# Nanobody design against a Bacteroidota SnoaL-like polyketide cyclase

The target was a SnoaL-like polyketide cyclase from Bacteroidota, possibly a single domain of the protein. Its binding site spanned helical surface near the N-terminus, a proline-containing loop and a neighbouring strand. All structures and outcomes here are a structural model's predictions, unverified by experiment.

Target sequence: MSNKRELDNLSPVEKVLHFWNNVWSPPYNLDLIDELMVEDFIITNSGKDIIGRDNFKAWVAGFLKTVTDSKLENLEIFESKDGTRVVSRWKFTGYHNGMFGITPNGKPIELTGTAIWEIRDNKLAHNWVERSAFEVYKQLI

Starting nanobody (VHH): QVQLVESGGGLVQAGGSLRLSCAASGFTYRPTQMAWYRQAPGKEREWVAAIAVIGGSTKYADSVKGRFTISRDNAKNTVYLQMNSLKPEDTAVYYCYVNQIREYWGQGTQVTVSA

Folding the sequences together gives this model.
């Protein structure tokens, strides 16, 4: 398919931007996870692993339901010299609709994060992320 | 230098149609997503529609579903918003939006829908 060829031709940085801009912001196209990531994809979020692309996709879908009108702004992004790592800083905004198991109240939220992405087999393979989740949690309780 | 240039706004009667265009140029990384927002007088800017540049997946705000269609011409780096069955409530300045390393906004184009 021409879409697969186009996606394969994206640089490491462009792959991460495509994921951020279309999954975590409108149009919220979660099927891009299937296109951009290896099947054995892992996210390590504050030292906790979610293993497998399908498990990650389900987690993303669940998280997005907890924040309304969400979007992600890229703050800084660059790749390693050999293209096997991408560093990404971002800001995710929206309104509280069940984050962290807390009763929805529509409060505006701003979650920041810093991530390292692994590129393997011309796809996203691992995401190590640290997010301002504790600070947001404290503001919501 | 990054430029987003909107066009196609104007005055139209309720029930009518307009087509907005936004030409994008000057990006270091080509855009992967483009969107339209709007701002009515005295209101916050609100999201209207978005399109993924690769694959063409789209999403619409509930207020415009079934009436507005977002589309793109990647060869021209241009996104369009076809607006049908326009209502007075659609009156706003419409902004083209790209998020890349930072957010970029066009200058806006006025759409006015008369009763």
């Amino acid at each position: 398919m021409s879409n697969k060829r186009e996606l394969d031709n994206l640089s490491p940085v462009e792959k991460v931007l495509h994921f951020w801009n279309n999954v975590w912001s409108p149009p919220y196209n979660l099927d891009l996870i299937d296109e951009l990531m290896v099947e054995d994809f892992i996210i390590t979020n504050s030292g906790k692993d979610i293993i497998g692309r399908d498990n990650f996709k389900a987690w993303v879908a669940g998280f997005l339901k907890t924040v309304t009108d969400s979007k992600l702004e890229n703050l800084e992004i660059f790749e390693s010299k050999d293209g096997t790592r991408v560093v990404s800083r971002w800001k995710f905004t929206g309104y509280h609709n069940g984050m962290f198991g807390i009763t929805p109240n529509g409060k505006p939220i701003e979650l920041t994060g810093t991530a390292i992405w692994e590129i393997r087999d011309n796809k996203l393979a691992h995401n190590w992320v640290e997010r301002s989740a504790f600070e947001v949690y404290k503001q919501l309780i | 230098q990054v430029q987003l240039v909107e066009s196609g706004g104007g005055l139209v009667q309720a029930g009518g149609s307009l087509r907005l265009s936004c030409a994008a140029s000057g990006f270091t990384y080509r855009p992967t997503q483009m969107a339209w927002y709007r701002q009515a007088p005295g209101k916050e800017r609100e999201w209207v529609a978005a399109i993924a540049v690769i694959g063409g997946s789209t999403k619409y705000a509930d207020s415009v579903k079934g009436r507005f269609t977002i589309s793109r011409d990647n060869a021209k780096n241009t996104v369009y918003l076809q607006m049908n069955s326009l209502k007075p409530e659609d009156t706003a300045v419409y902004y083209c939006y790209v998020n890349q390393i930072r957010e970029y906004w066009g200058q806006g184009t006025q759409v006015t829908v008369s009763a």

Residues are numbered sequentially along each chain, without an antibody numbering scheme, and edits always refer to the binder. Initially, CDR1 lay along the target helix carrying L17, H18, N21 and N22. CDR2 reached from target E6 and L7 to the P26–N29 loop, while CDR3 met the K71–I77 strand.

## Trial 1: E103->T

The E103->T substitution in CDR3 greatly reduced predicted affinity. Binder E103 had formed a salt bridge with target K71, despite lying near the like-charged E73. With threonine, the model could not place the binder reliably. Pairing with the lysine probably mattered more than relieving the repulsion.

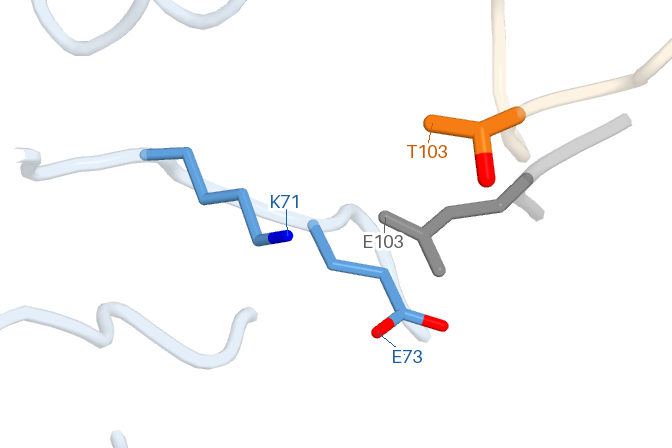
E103->T beside target K71 and E73, with the old side chain gray, the new one orange and target residues blue. These views use one predicted model apiece and draw its polar contacts as dashes; the discussion ignores those that don't recur across predictions.

## Trial 2: I51->V/R102->F

With I51->V/R102->F in place, the target was predicted to be engaged less well than by the starting design. In CDR2, position 51 lost its faint contact with target N22, while F102 in CDR3 only grazed target N74 and L75. Binder R30 gained contacts, but framework W47 and CDR2 A50 both came away from target P26. That loss may explain the decline, though neither edit was isolated.

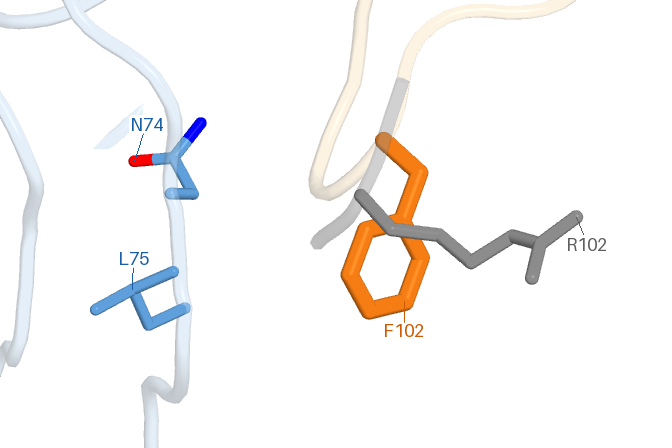
R102->F with target N74 and L75.

## Trial 3: S57->K/N99->Q

In the S57->K/N99->Q variant, the binder's modelled hold was stronger, and both edits were carried forward. In CDR2, K57 gave up serine's hydrogen bond to target N29 but lay against both N29 and P27. In CDR3, N99 had bonded to target N21 through its backbone. The longer Q99 used its side chain, rested against N21 and still bonded to the target L72 backbone. Extra reach plausibly helped at either position, although binder Q100 lost a backbone bond to target N74.

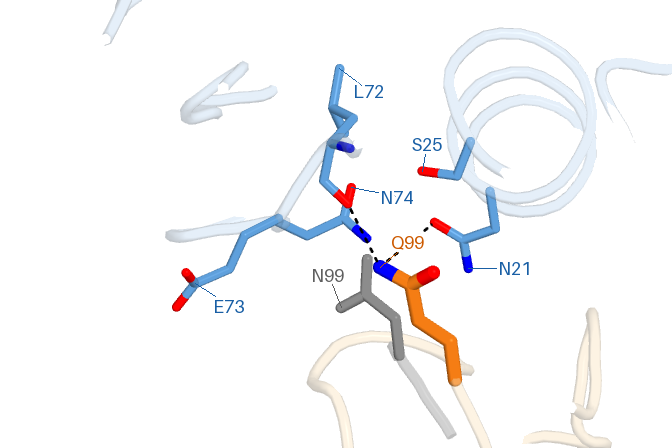
N99->Q with target N21, S25, L72, E73 and N74.

## Trial 4: A52->R

The modelled interface after A52->R was much less stable than in the best design so far. This CDR2 alanine had only brushed target N22 and P27. Arginine contacted target N22 and L32 and formed a salt bridge with D31. However, binder W47 and A50 left target P26, and binder R30 lost its salt bridge to target E6. The bulky side chain probably shifted the binder out of position.

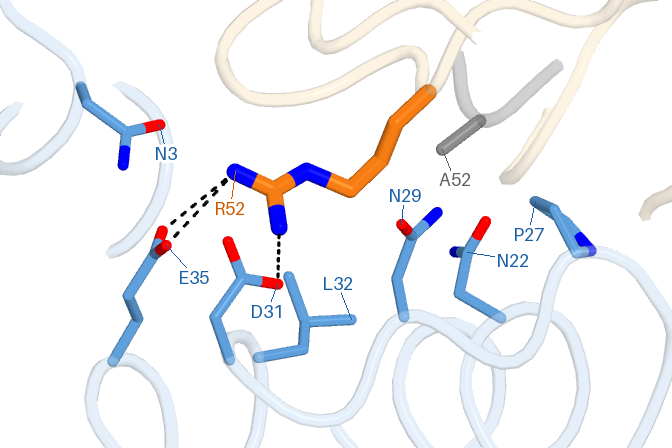
A52->R with target N22, P27, D31, L32 and nearby residues.

## Trial 5: R30->F/I101->L

The R30->F/I101->L substitutions sharply reduced predicted affinity. R30 in CDR1 had paired with target E6. I101 in CDR3 had touched target L17 and I77 and made a backbone hydrogen bond to N74. The variant had no dependable binding geometry, so its contacts could not reveal whether the aromatic ring, the differently branched leucine or both were responsible.

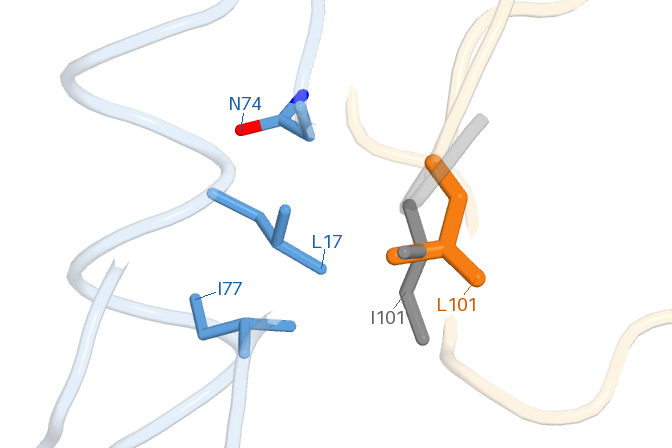
I101->L with target L17, N74 and I77.

## Trial 6: R30->T/K57->N

With R30->T/K57->N in place, predicted engagement was far worse than for the best design so far. T30 traded the salt bridge to target E6 for a backbone bond to E14, and the shorter N57 only skimmed target P27 and N29. Binder A50 and K59 also lost contact with target P26 and Y28 respectively, and Q99 lost its bond to target L72. A looser grip on the proline loop was a plausible cause, but the edits could not be separated.

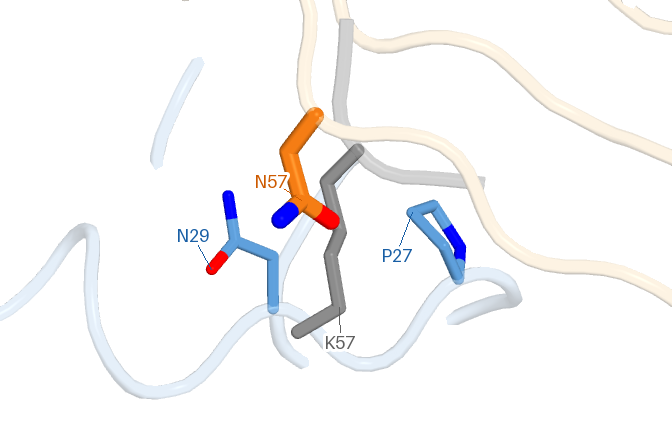
K57->N with target P27 and N29.

## Trial 7: Q33->N

In the Q33->N variant, the binder's predicted hold was stronger, and the edit was kept. This CDR1 glutamine had hydrogen-bonded to the backbone of target P26. Asparagine retained that bond, added one to the target N21 backbone and nestled against N21. One methylene shorter, it apparently placed its amide where it could bridge helix and loop.

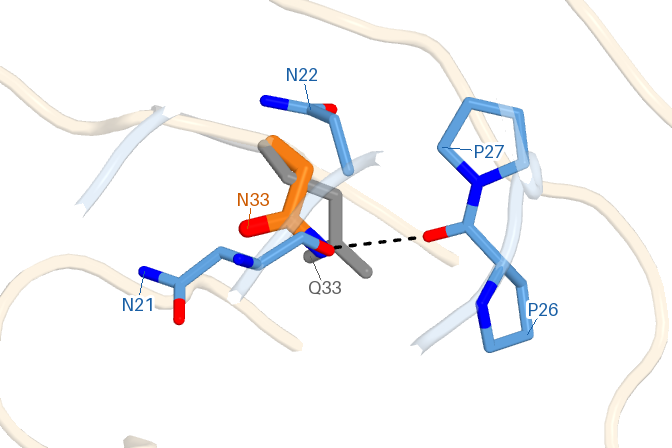
Q33->N with target N21, N22, P26 and P27.

## Trial 8: A52->T/I54->L

The modelled interface after A52->T/I54->L was less stable. T52 replaced alanine's light contacts with hydrogen bonds to target N22 and N29. Nearby in CDR2, I54 had rested on target E6, L7, L10 and H18, whereas leucine missed L7. The new polar contacts may not have repaid a poorer hydrophobic fit, or threonine may itself have been unfavorable.

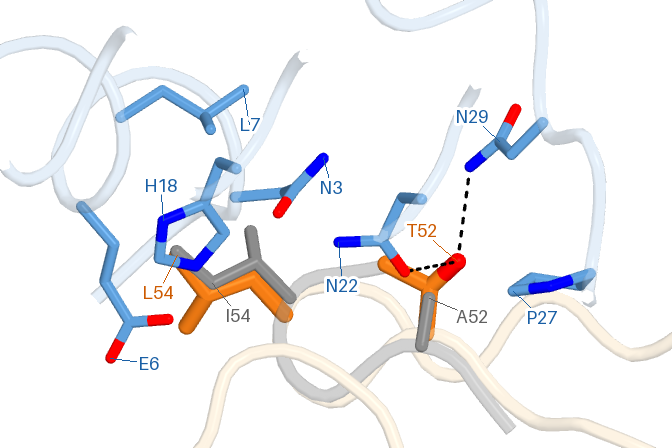
A52->T/I54->L with target E6, L7, H18, N22, N29 and nearby residues.

## Trial 9: R30->S/I101->N

The R30->S/I101->N substitutions were roughly neutral for predicted affinity and were not kept. S30 made no lasting target contact, and N101 retained target L17 while losing I77 and the backbone bond to N74. The contacts did not explain this tolerance. It suggested that neither the E6 salt bridge nor the I77 contact was essential, and that their loss alone was unlikely to explain trials 5 and 6.

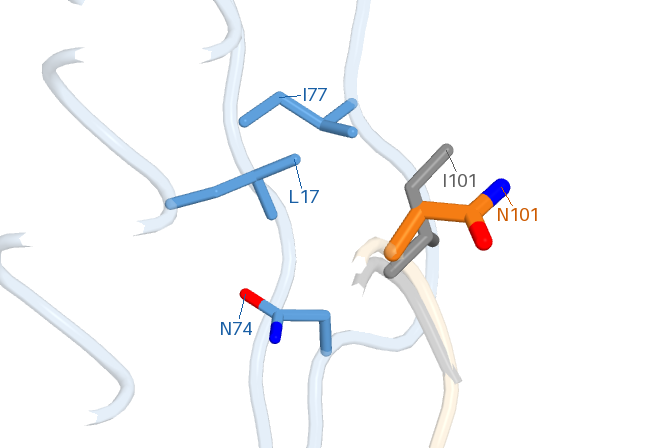
I101->N with target L17, N74 and I77.

## Trial 10: G55->F

With G55->F in place, the target was predicted to be engaged far worse than by the best design so far. This CDR2 glycine had made only a glancing contact with target N3. Phenylalanine lay against target N3, L7, L32 and E35, so the added contacts did not account for the drop. Glycine may have allowed a backbone turn or close approach that a large side chain hindered.

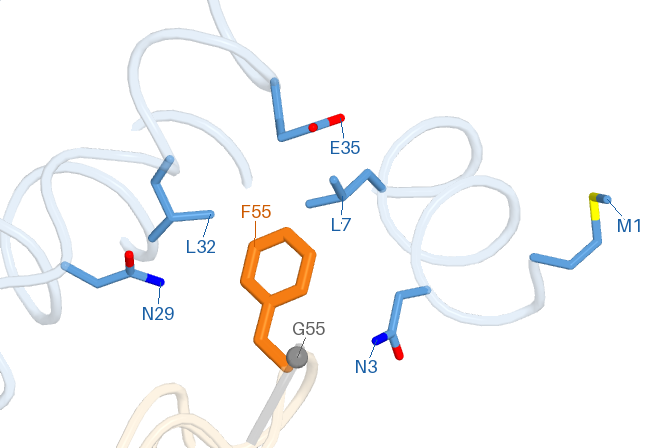
G55->F with target N3, L7, L32, E35 and nearby residues.

## Trial 11: Q100->S

In the Q100->S variant, the binder's modelled hold was stronger, and the edit was carried forward. Both residues at this CDR3 position bonded to target N21 through the backbone, while binder Y29 gained contact with target L17. The glutamine side chain had made no steady target contact, so trimming it perhaps let the loops settle against the helix.

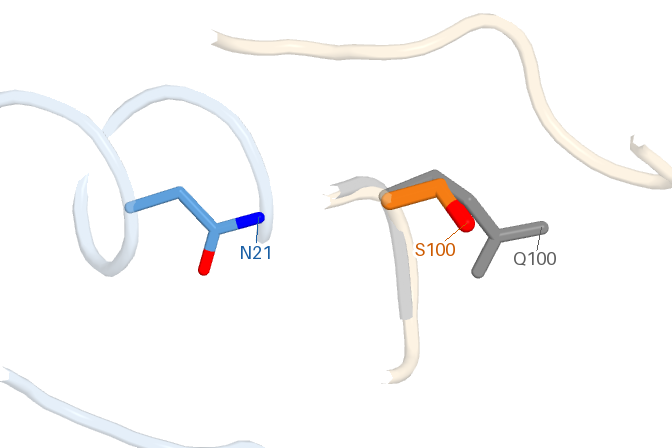
Q100->S with target N21.

## Trial 12: G55->L

The modelled interface after G55->L was much less stable. Where glycine had grazed target N3, leucine contacted N3, L32 and E35. Binder R30 also gained a salt bridge with target E14, and binder E103 moved clear of the like-charged target E73. These apparent benefits left the result unexplained, but together with trial 10 it suggested that position 55 needed glycine's small size or flexibility.

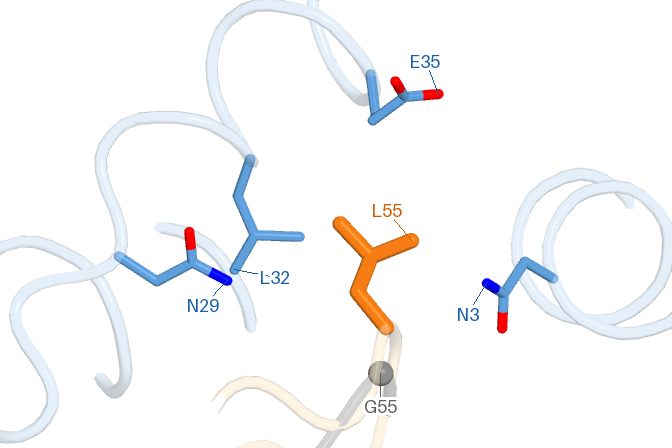
G55->L with target N3, N29, L32 and E35.

## Trial 13: A52->S/I54->L

The A52->S/I54->L substitutions reduced predicted affinity. S52 only brushed target N22, and L54 again lost target L7, this time reaching L32 and L36. Binder N33 lost its contacts with target N21, and binder R30 shifted from target E6 to N9 and E14. Leucine was shared with trial 8, making it a suspect, but it was never tested without an edit at position 52.

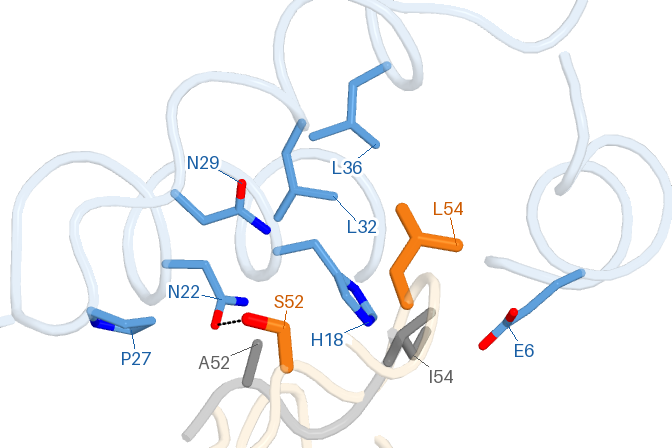
A52->S/I54->L with target E6, H18, N22, L32, L36 and nearby residues.

## Trial 14: T32->S/K57->A

With T32->S/K57->A in place, predicted engagement was worse than for the best design so far. In CDR1, serine kept threonine's hydrogen bonds to target N21 and N22 but, lacking the methyl group, lost target L17. A57 still touched target N29, as lysine had, and binder Y97 gained contact with target K71. The missing methyl was a plausible cause, although shortening the lysine could also have contributed.

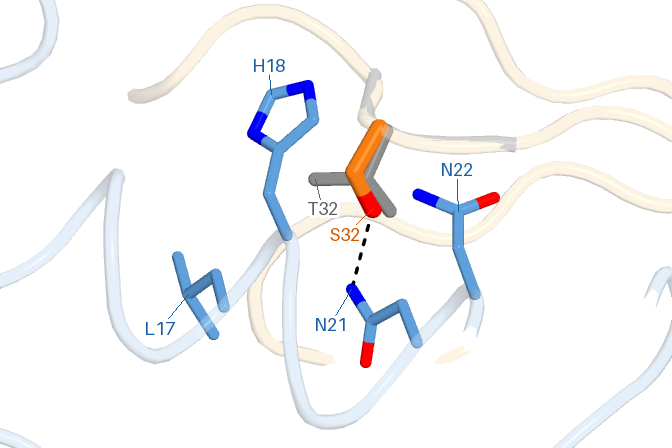
T32->S with target L17, H18, N21 and N22.

## Trial 15: T32->R

In the T32->R variant, the binder's predicted hold was far weaker. Arginine kept the contacts with target L17, H18 and N21 and the backbone bond to N22, and added a salt bridge with E14. However, it lost threonine's hydrogen bond to N21. With trial 14, this suggested that the position suited a compact side chain offering both a hydroxyl and a methyl group.

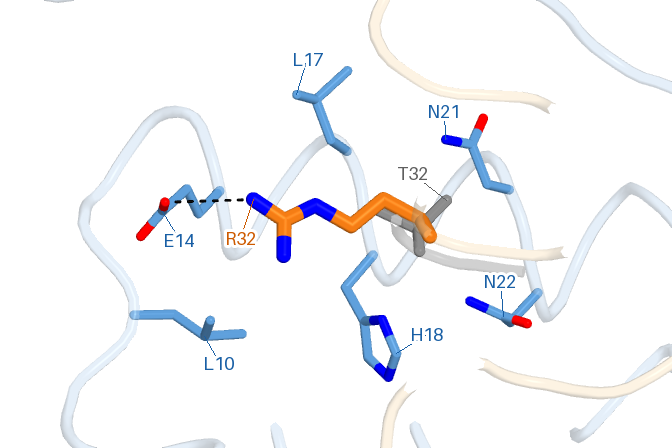
T32->R with target E14, L17, H18, N21, N22 and nearby L10.

## The best design and what the target favors

The best design came from trial 11 and carried Q33->N/S57->K/N99->Q/Q100->S. Its interface was confidently modelled, and its predicted binding was far better than that of the starting nanobody.

Final sequence: QVQLVESGGGLVQAGGSLRLSCAASGFTYRPTNMAWYRQAPGKEREWVAAIAVIGGKTKYADSVKGRFTISRDNAKNTVYLQMNSLKPEDTAVYYCYVQSIREYWGQGTQVTVSA

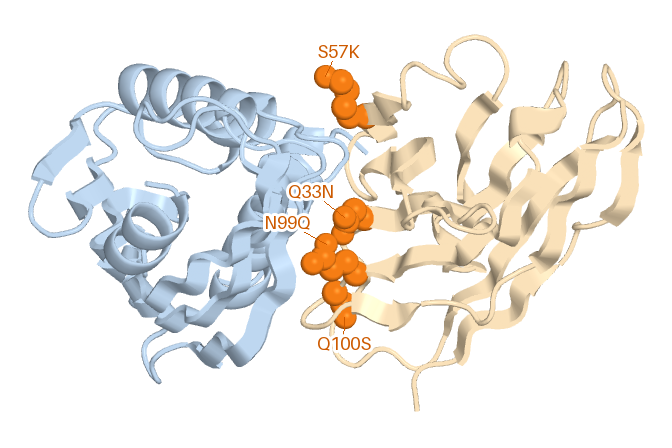
The final complex, with the target pale blue, the binder pale orange and side chains that differ from the start as orange spheres.

The predictions favored a polar network centered on target N21: threonine at binder position 32, asparagine at 33, glutamine at 99 and the backbone of a small residue at 100. An acidic side chain at 103 was favored opposite target K71.

Around this network, the preferred designs kept binder W47 and A50 against target P26, K57 and K59 along the same loop, and I54 against target L7 and L10. The support for K57, Q99 and I54 came only from paired edits. Binder positions 30 and 101 tolerated serine and asparagine together, but not phenylalanine and leucine.

The predictions argued for keeping binder A52 and G55 and avoiding bulk at 32, 52 and 55. Larger side chains there added contacts, even salt bridges, yet were predicted to bind far worse.